# Fitting a minibinder to an Ecp2-like domain

How does a small protein grip a surface where aromatic rings lie among charged and polar groups? Covering a ring can pay, but covering a charge strips away water that something must replace. That is the problem posed by this patch of strands and loops on an Ecp2 effector protein-like domain-containing protein from leotiomyceta.

The target sequence is: MQFSSFVLALFGFLSTLVTASQCTGHKENAGYCTVLTYEDRTTLNTSPPSTSQCERSCKDVLTDAGDWIVSFNGKPAGYVQHMVNSDCSFSVGRGTGEPSDYQFYMDNQDIVDIIDEVNVRFGGKHGGRVSAQGTMKCQGRLATWYVD

The starting 66-residue minibinder is: MKMYSLKDVKKFHAEMEKKVKNGEITAGEFGDLFIEKFNDRDKLSKKDKKIFKKLLKRIDELDDEQ

Computed backbone of the complex, before any changes:
């Protein structure tokens, strides 16, 4: 009926084990993009989604069989393409230093990898609420992504 | 609409890669031309789509090497 102090310490650390997320998809398959930065913007959003809402968005994205073309051709300044428009949304805008008209491929795996990492990095900091943005490179082009 | 093979994709990629390396076009310009030329890639098999994705990722590696 006695526990060693060492056993109690290990038990405390085991309570933080991460469970599998609905954003896993096929991690072994590379997408089209490489993420460059992640910025926590949760405190700047008046209504940030929950990590559970973002996992639900991942599930929805992964049921889609197609790939995406993100295109800024003929779009106004400040345009964002909404690729997931739900309680946890994913959208993409132009990157700094790029021309006004360009396009690139994006995969469902690119989207869910970003959302997964946002949940992992920021989900524990704001009571299970997240909002983020960052940068990525896709076929030689910079872009800004948003999770809101 | 013109049908494209993976061989056509690889040939175009090799030609544009040389132009990026010699400064004739940027990696972003290569990416724009790539999408313009092969925008119906959904007709590729699952195996060929994996190779297509690797060719697109190579454009970013070229950008980093410049």
């Amino acid at each position: 009926m006695q526990f060693s102090s060492f056993v109690l310490a290990l038990f405390g650390f085991l309570s933080t084990l991460v469970t599998a997320s609905q954003c896993t998809g096929h991690k072994e398959n590379a997408g089209y993009c490489t993420v460059l930065t992640y910025e926590d913007r949760t405190t700047l959003n008046t209504s940030p989604p929950s990590t559970s809402q973002c996992e639900r968005s991942c599930k929805d994205v992964l049921t889609d069989a197609g790939d995406w073309i993100v295109s800024f051709n003929g779009k106004p300044a400040g345009y964002v393409q909404h690729m997931v428009n739900s309680d946890c949304s994913f959208s993409v805008g132009r990157g700094t230093g790029e021309p006004s008209d360009y396009q690139f491929y994006m995969d469902n795996q690119d989207i869910v990898d970003i959302i997964d990492e946002v949940n992992v990095r920021f989900g524990g900091k704001h009571g299970g609420r997240v909002s983020a943005q960052g940068t990525m490179k896709c076929q030689g082009r910079l872009a800004t992504w948003y999770v809101d | 609409m013109k049908m494209y093979s993976l061989k056509d994709v690889k040939k175009f990629h090799a030609e544009m890669e040389k132009k990026v390396k010699n400064g004739e076009i940027t990696a972003g310009e290569f990416g724009d031309l790539f999408i313009e030329k092969f925008n119906d890639r959904d007709k590729l098999s699952k195996k060929d789509k994996k190779i297509f994705k690797k060719l697109l990722k190579r454009i970013d590696e070229l950008d980093d090497e410049q």

None of these binders has been made or tested; all structures and binding effects are predictions. Each design changes the incumbent, the best binder so far, and is compared with it. The starting binder has no reliably predicted position on the target.

## A27N

Does asparagine suit the binder's Ala27, in helix 2, which has no dependable contacts yet? The design ranks lower and is dropped. Its placement stays uncertain, so no contact explains why.

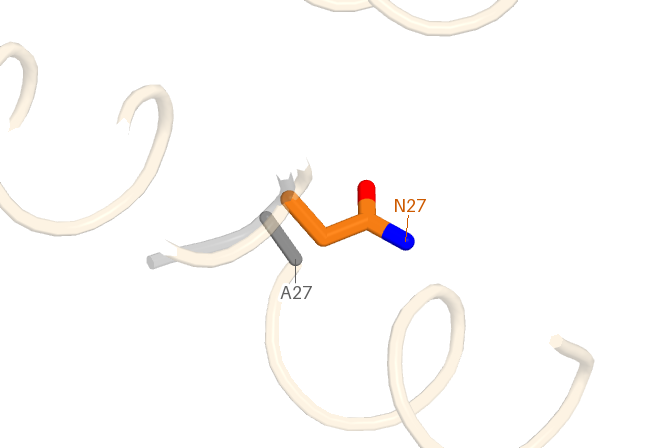
A27N, with the old binder laid onto the new pose and no target residue near enough to draw; close-ups show old side chains gray, new ones orange and target residues blue. In every panel, a dashed line is a polar contact in that particular model; the description keeps to bonds found in a majority of the models.

## I35V

The binder's Ile35, also in helix 2, likewise has no known partners. What if it loses one carbon? The calculation favors valine, and this design becomes the incumbent. A clear pose emerges, with Val35 against the target's Ile69, Gln103, Phe104 and Tyr105. The shorter side chain probably lets the helix settle onto these strand residues.

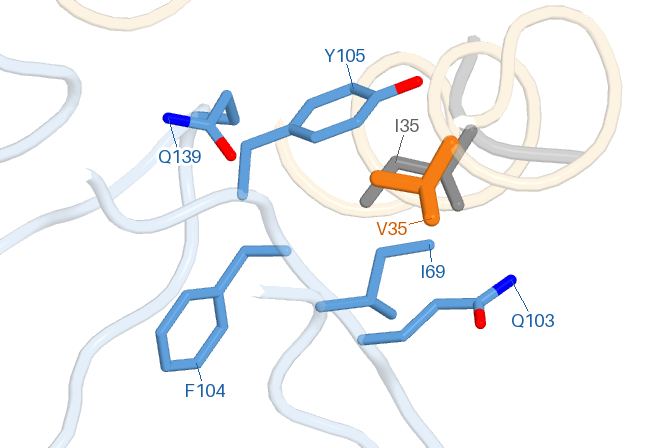
I35V with target Ile69, Gln103, Phe104, Tyr105 and Gln139.

## G28A

The binder's Gly28 hydrogen-bonds through its backbone to target Arg141. Is there room for a methyl group? Alanine is expected to hurt, so glycine stays. The pose becomes uncertain, perhaps because even a tiny side chain obstructs this close approach.

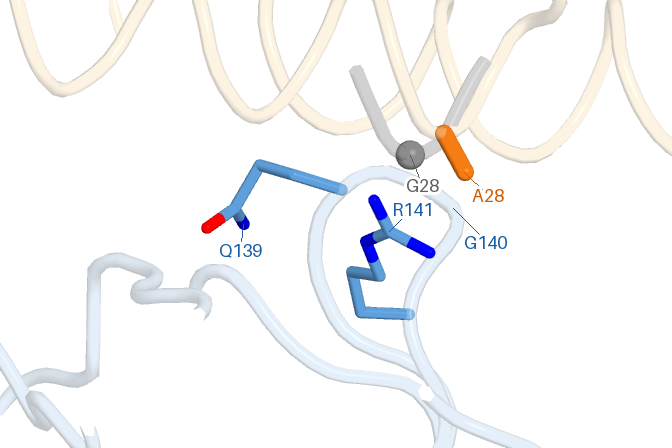
G28A with target Gln139, Gly140 and Arg141.

## E29R/F38H

On the binder, Glu29 only grazes target Arg141, while loop residue Phe38 makes a backbone hydrogen bond to target Tyr105. How do arginine and histidine fare? The pair ranks far lower, with no trustworthy pose. Repulsion from Arg141 or a disturbed loop could be responsible; the two changes cannot be separated.

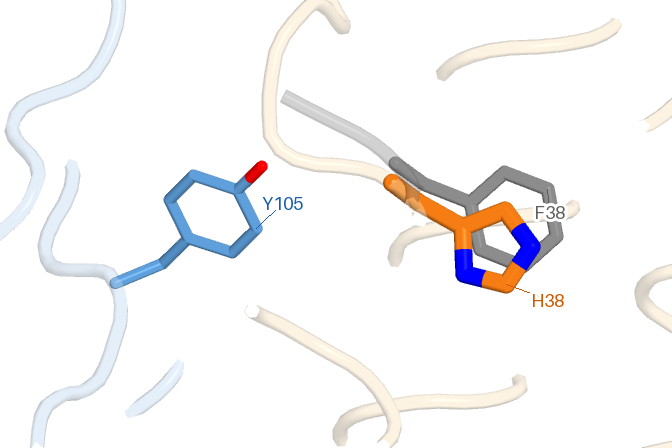
F38H with target Tyr105.

## L56A

In helix 3, the binder's Leu56 rests against target Tyr32, Tyr105 and Gln139. What does trimming it do? The design ranks higher and takes over. Ala56 keeps Tyr32 and Gln139, while binder Phe34 gains Tyr105 and binder Asp60 gains target Cys138. Although binder Lys57 loses a hydrogen bond to target Thr34, less bulk seems to improve the overall fit.

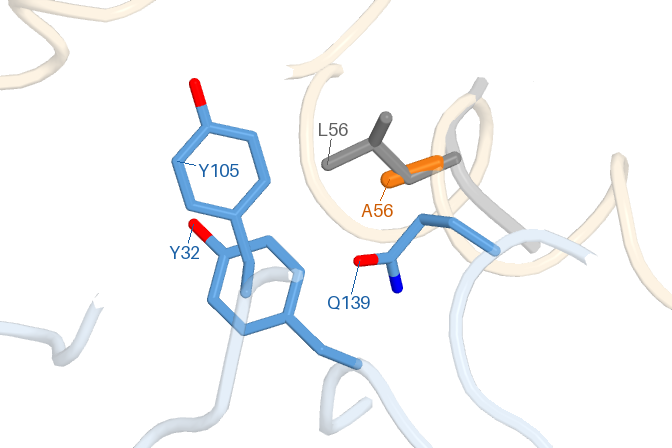
L56A with target Tyr32, Tyr105 and Gln139.

## D32Q/K57Y

The binder's Asp32 lies against target Tyr102 and forms a salt bridge with Arg141; binder Lys57 hydrogen-bonds to the backbone of target Cys33. Do these two charges matter? The ranking is essentially unchanged, and the incumbent stays. Gln32 keeps Tyr102 and hydrogen-bonds to Arg141, while Tyr57 bonds to target Thr34. Neutral polar contacts may substitute here, or a gain may mask a loss.

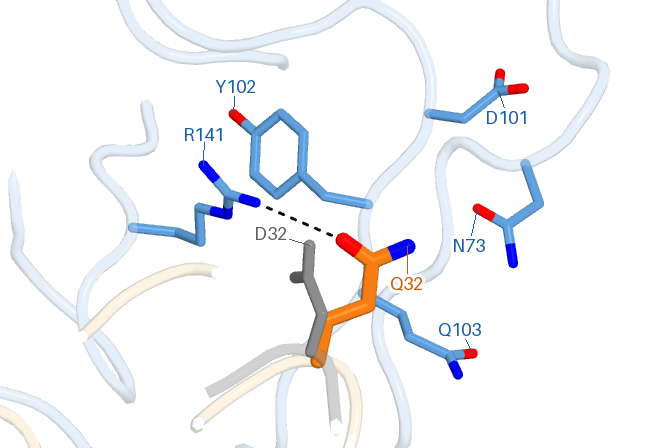
D32Q with target Asp101, Tyr102, Gln103 and Arg141.

## A56Q

The binder's Ala56 touches target Tyr32 and Gln139. Would a longer, polar side chain serve better? Glutamine is disfavored by the calculation, even though it reaches Tyr105 and hydrogen-bonds to Gln139. The contacts that binder Phe34 and Asp60 gained with L56A disappear, and binder Asp42 comes near the like-charged target Asp67. New contacts, including others farther off, apparently do not repay the shifted fit.

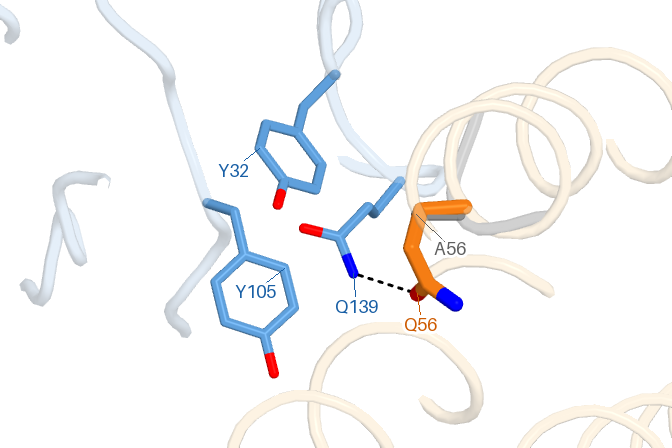
A56Q with target Tyr32, Tyr105 and Gln139.

## E36K/N39Y

The binder's Glu36 just brushes target Gln103, and its loop residue Asn39 just brushes Ile69 and Tyr105. What comes of a charge reversal plus a ring? Together they are expected to help, and both are carried forward. Lys36 remains marginal, while Tyr39 packs against Ile69. Covering that hydrophobic side chain is a plausible benefit, though neither change is tested alone.

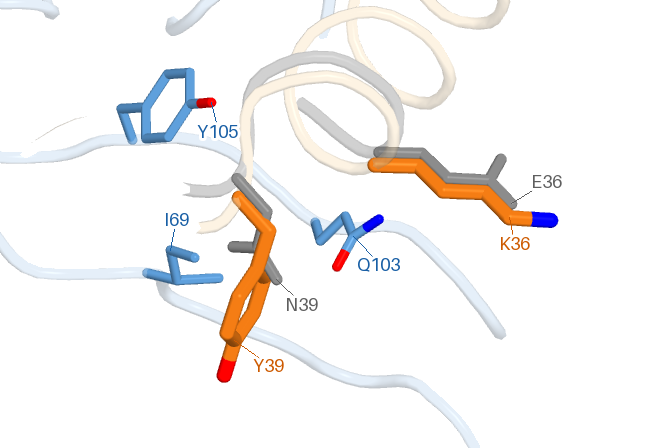
E36K/N39Y with target Ile69, Gln103 and Tyr105.

## D64L

The binder's Asp64, late in helix 3, forms a salt bridge with target Lys137. Can a hydrophobic residue replace it? This design ranks lower. Leu64 scarcely reaches target Thr34 and Leu36, and binder Val35 loses Ile69 and Phe104. Giving up the charge pair seems to loosen packing well beyond the changed position.

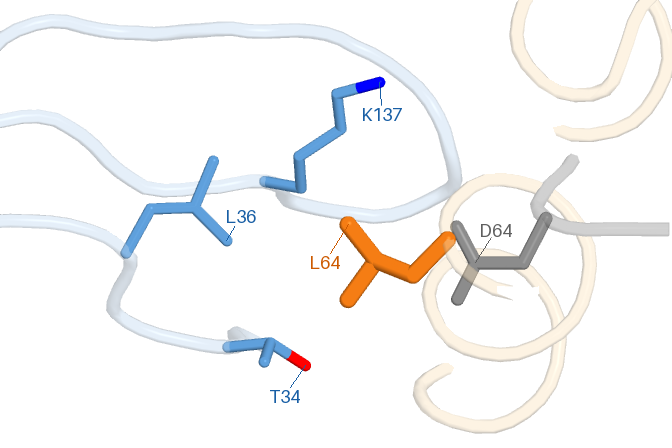
D64L with target Thr34, Leu36 and Lys137.

## K36E/K53A

The binder's Lys36 has only a glancing contact with target Gln103, whereas its Lys53 lies on target Tyr32 and pairs with Asp107. What happens without both lysines? The calculation strongly disfavors the design. Glu36 is still peripheral, and Ala53 keeps Tyr32 but cannot form the salt bridge. That loss is a likely cause, although the reversed charge at 36 may contribute.

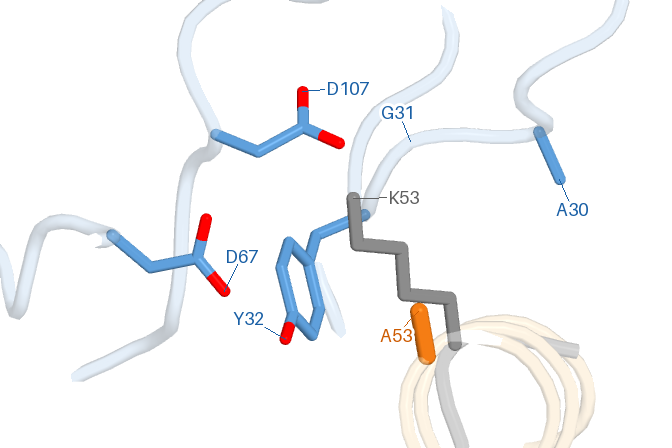
K53A with target Tyr32, Asp67 and Asp107.

## A56R

Could arginine improve on the binder's Ala56 and its contacts with target Tyr32 and Gln139? The change is expected to hurt badly, and the binder no longer docks reliably. Leucine, glutamine and arginine all trail alanine here, which suggests limited space.

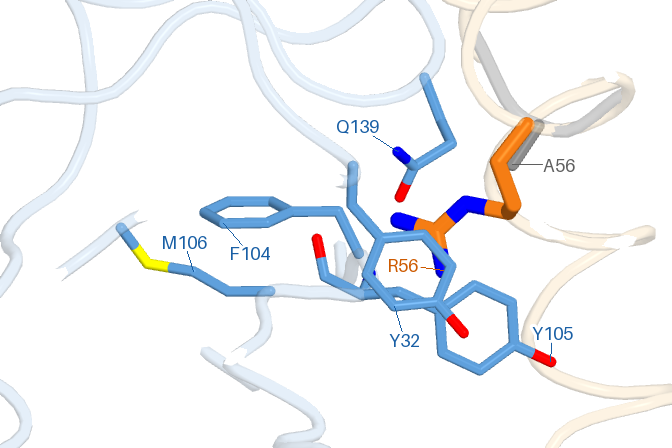
A56R laid onto the earlier pose, with target Tyr32, Tyr105 and Gln139.

## F34L/V35I

The binder's Phe34 leans on target Tyr105, and its Val35 sits among Ile69, Gln103, Phe104 and Tyr105. Can one shrink while the other grows? The design ranks far lower and lacks a settled pose. Isoleucine at 35 also accompanied the uncertain starting pose, making it the likelier suspect, but this pair cannot prove that.

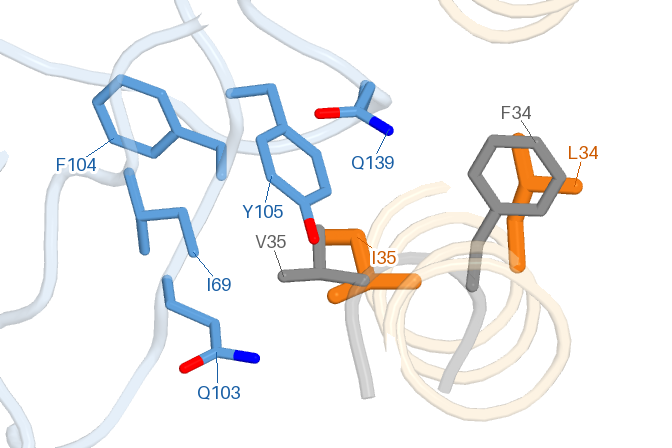
F34L/V35I with target Ile69, Gln103, Phe104 and Tyr105.

## F52L/I59S

In helix 3, binder Phe52 contacts target Tyr32 and Tyr105, and binder Ile59 contacts target Gln139. Will smaller side chains do? They are heavily disfavored, and the placement becomes doubtful. Removing a ring and a hydrophobic branch probably weakens packing, in unknown shares.

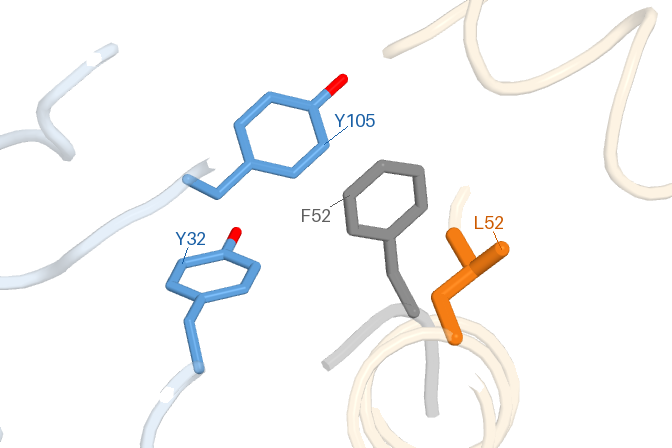
F52L laid onto the earlier pose, with target Tyr32 and Tyr105.

## V35Y/D60Y

Binder Val35 occupies its patch around target Phe104. Binder Asp60 lies along target Lys137, Cys138 and Gln139, hydrogen-bonding to the backbone of Gln139 and Gly140. What do two tyrosines offer? The design falls far below the incumbent in rank, without a credible pose. Either ring could crowd the interface, and the aspartate's hydrogen-bonding group is gone too.

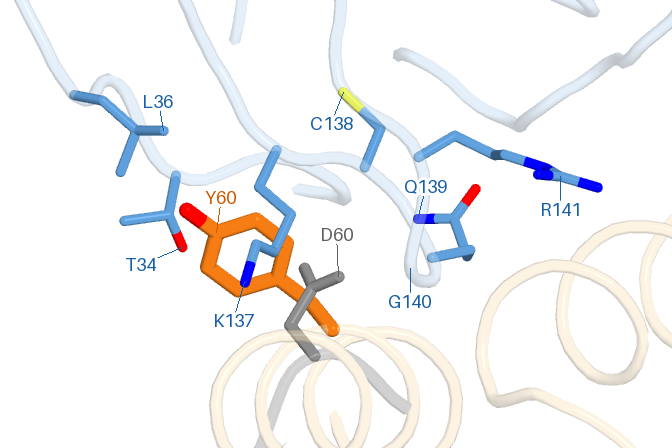
D60Y laid onto the earlier pose, with target Lys137, Cys138, Gln139 and Gly140.

## K2E/F34L

The binder's Lys2, in a loop, makes no lasting target contact, while its Phe34 touches target Tyr105. How does leucine at 34 fare alongside glutamate at 2? The calculation strongly favors this design, which becomes the incumbent.

Glu2 still has no steady partner. Leu34 keeps the Tyr105 packing and adds a backbone hydrogen bond to it. Binder Asp32 gains hydrogen bonds with target Gln103 involving the backbone, and binder Lys53 packs against target Asp107, although the Ala56 contact with Gln139 and the Asp60 contact with Cys138 lapse. Leucine may let helix 2 lie closer to the strand, provided valine is at 35, but a contribution from K2E cannot be excluded.

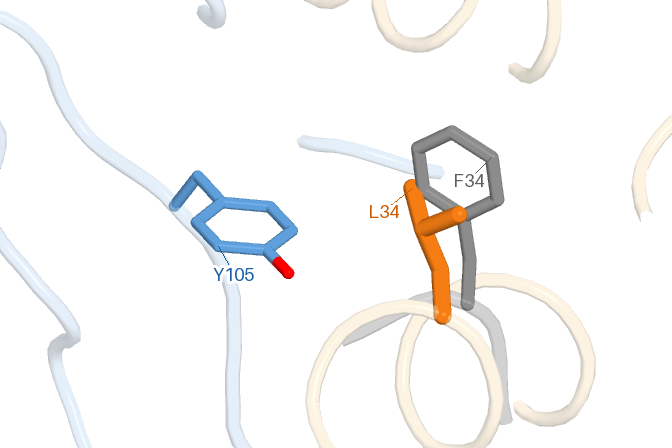
F34L with target Tyr105.

## A27I/F52R

The binder's Ala27 skims target Gln139 and Gly140, and its Phe52 meets target Tyr32 and Tyr105. Are isoleucine and arginine suitable replacements? They are expected to hurt severely, and no dependable pose remains. Both designs that replace Phe52 fare badly, suggesting the ring matters, but each has a second change, and Ile27 could itself cause crowding.

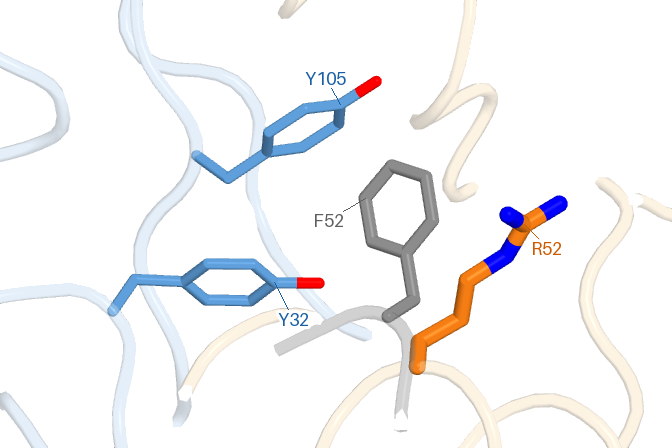
F52R laid onto the earlier pose, with target Tyr32 and Tyr105.

## K36L/K57R

Binder Lys36 still only grazes target Gln103, and binder Lys57 now rests on target Tyr32. What do leucine and arginine bring? The design ranks lower. Leu36 stays marginal, while Arg57 spreads over target Ala30, Gly31 and Tyr32 and hydrogen-bonds to the backbone of Gly31 and Cys33. Binder Lys50 gains a bond to target Asn29, but binder Lys53 loses its packing on Asp107. The contacts do not clearly explain the decline.

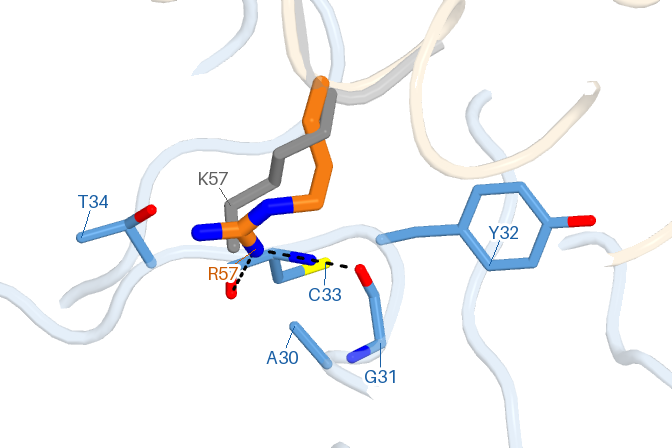
K57R with target Ala30, Gly31, Tyr32, Cys33 and Thr34.

## What this target wants

The best design carries K2E/F34L/I35V/E36K/N39Y/L56A. It ranks far above the start and has a confidently predicted interface.

Its sequence is: MEMYSLKDVKKFHAEMEKKVKNGEITAGEFGDLLVKKFYDRDKLSKKDKKIFKKLAKRIDELDDEQ

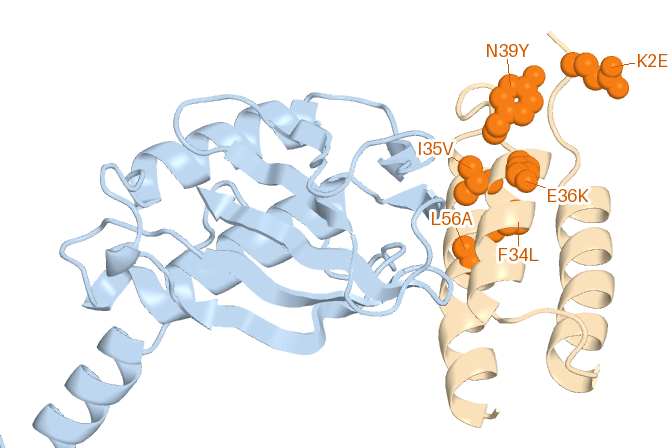
The final complex, with the target pale blue, the binder pale orange and side chains that differ from the start as orange spheres.

The predictions favor compact side chains where the binder approaches closely: glycine at 28, valine at 35 and alanine at 56. The target's Tyr105 is a hub, contacted by binder Leu34, Val35, Phe38, Arg41 and Phe52. Leucine at 34 and phenylalanine at 52 appear in the best design, though the evidence for each comes from paired changes. Helix 3 also covers target Tyr32 and, through Ile59, Gln139.

Around this packing, the predictions favor complementary charges. Binder Asp63 and Asp64 pair with target Lys137, binder Lys53 with Asp107, and binder Arg41 with Asp67. Binder Asp32 pairs with Arg141, although glutamine there is tolerated alongside K57Y, and binder Asp60 bonds to the target's loop backbone.

The calculations argue against extra bulk at binder positions 28, 35 and 56, and against trading the salt bridge at 64 for a hydrophobic side chain. They also warn against judging a change by its new contacts alone, since those can come at the expense of the fit elsewhere.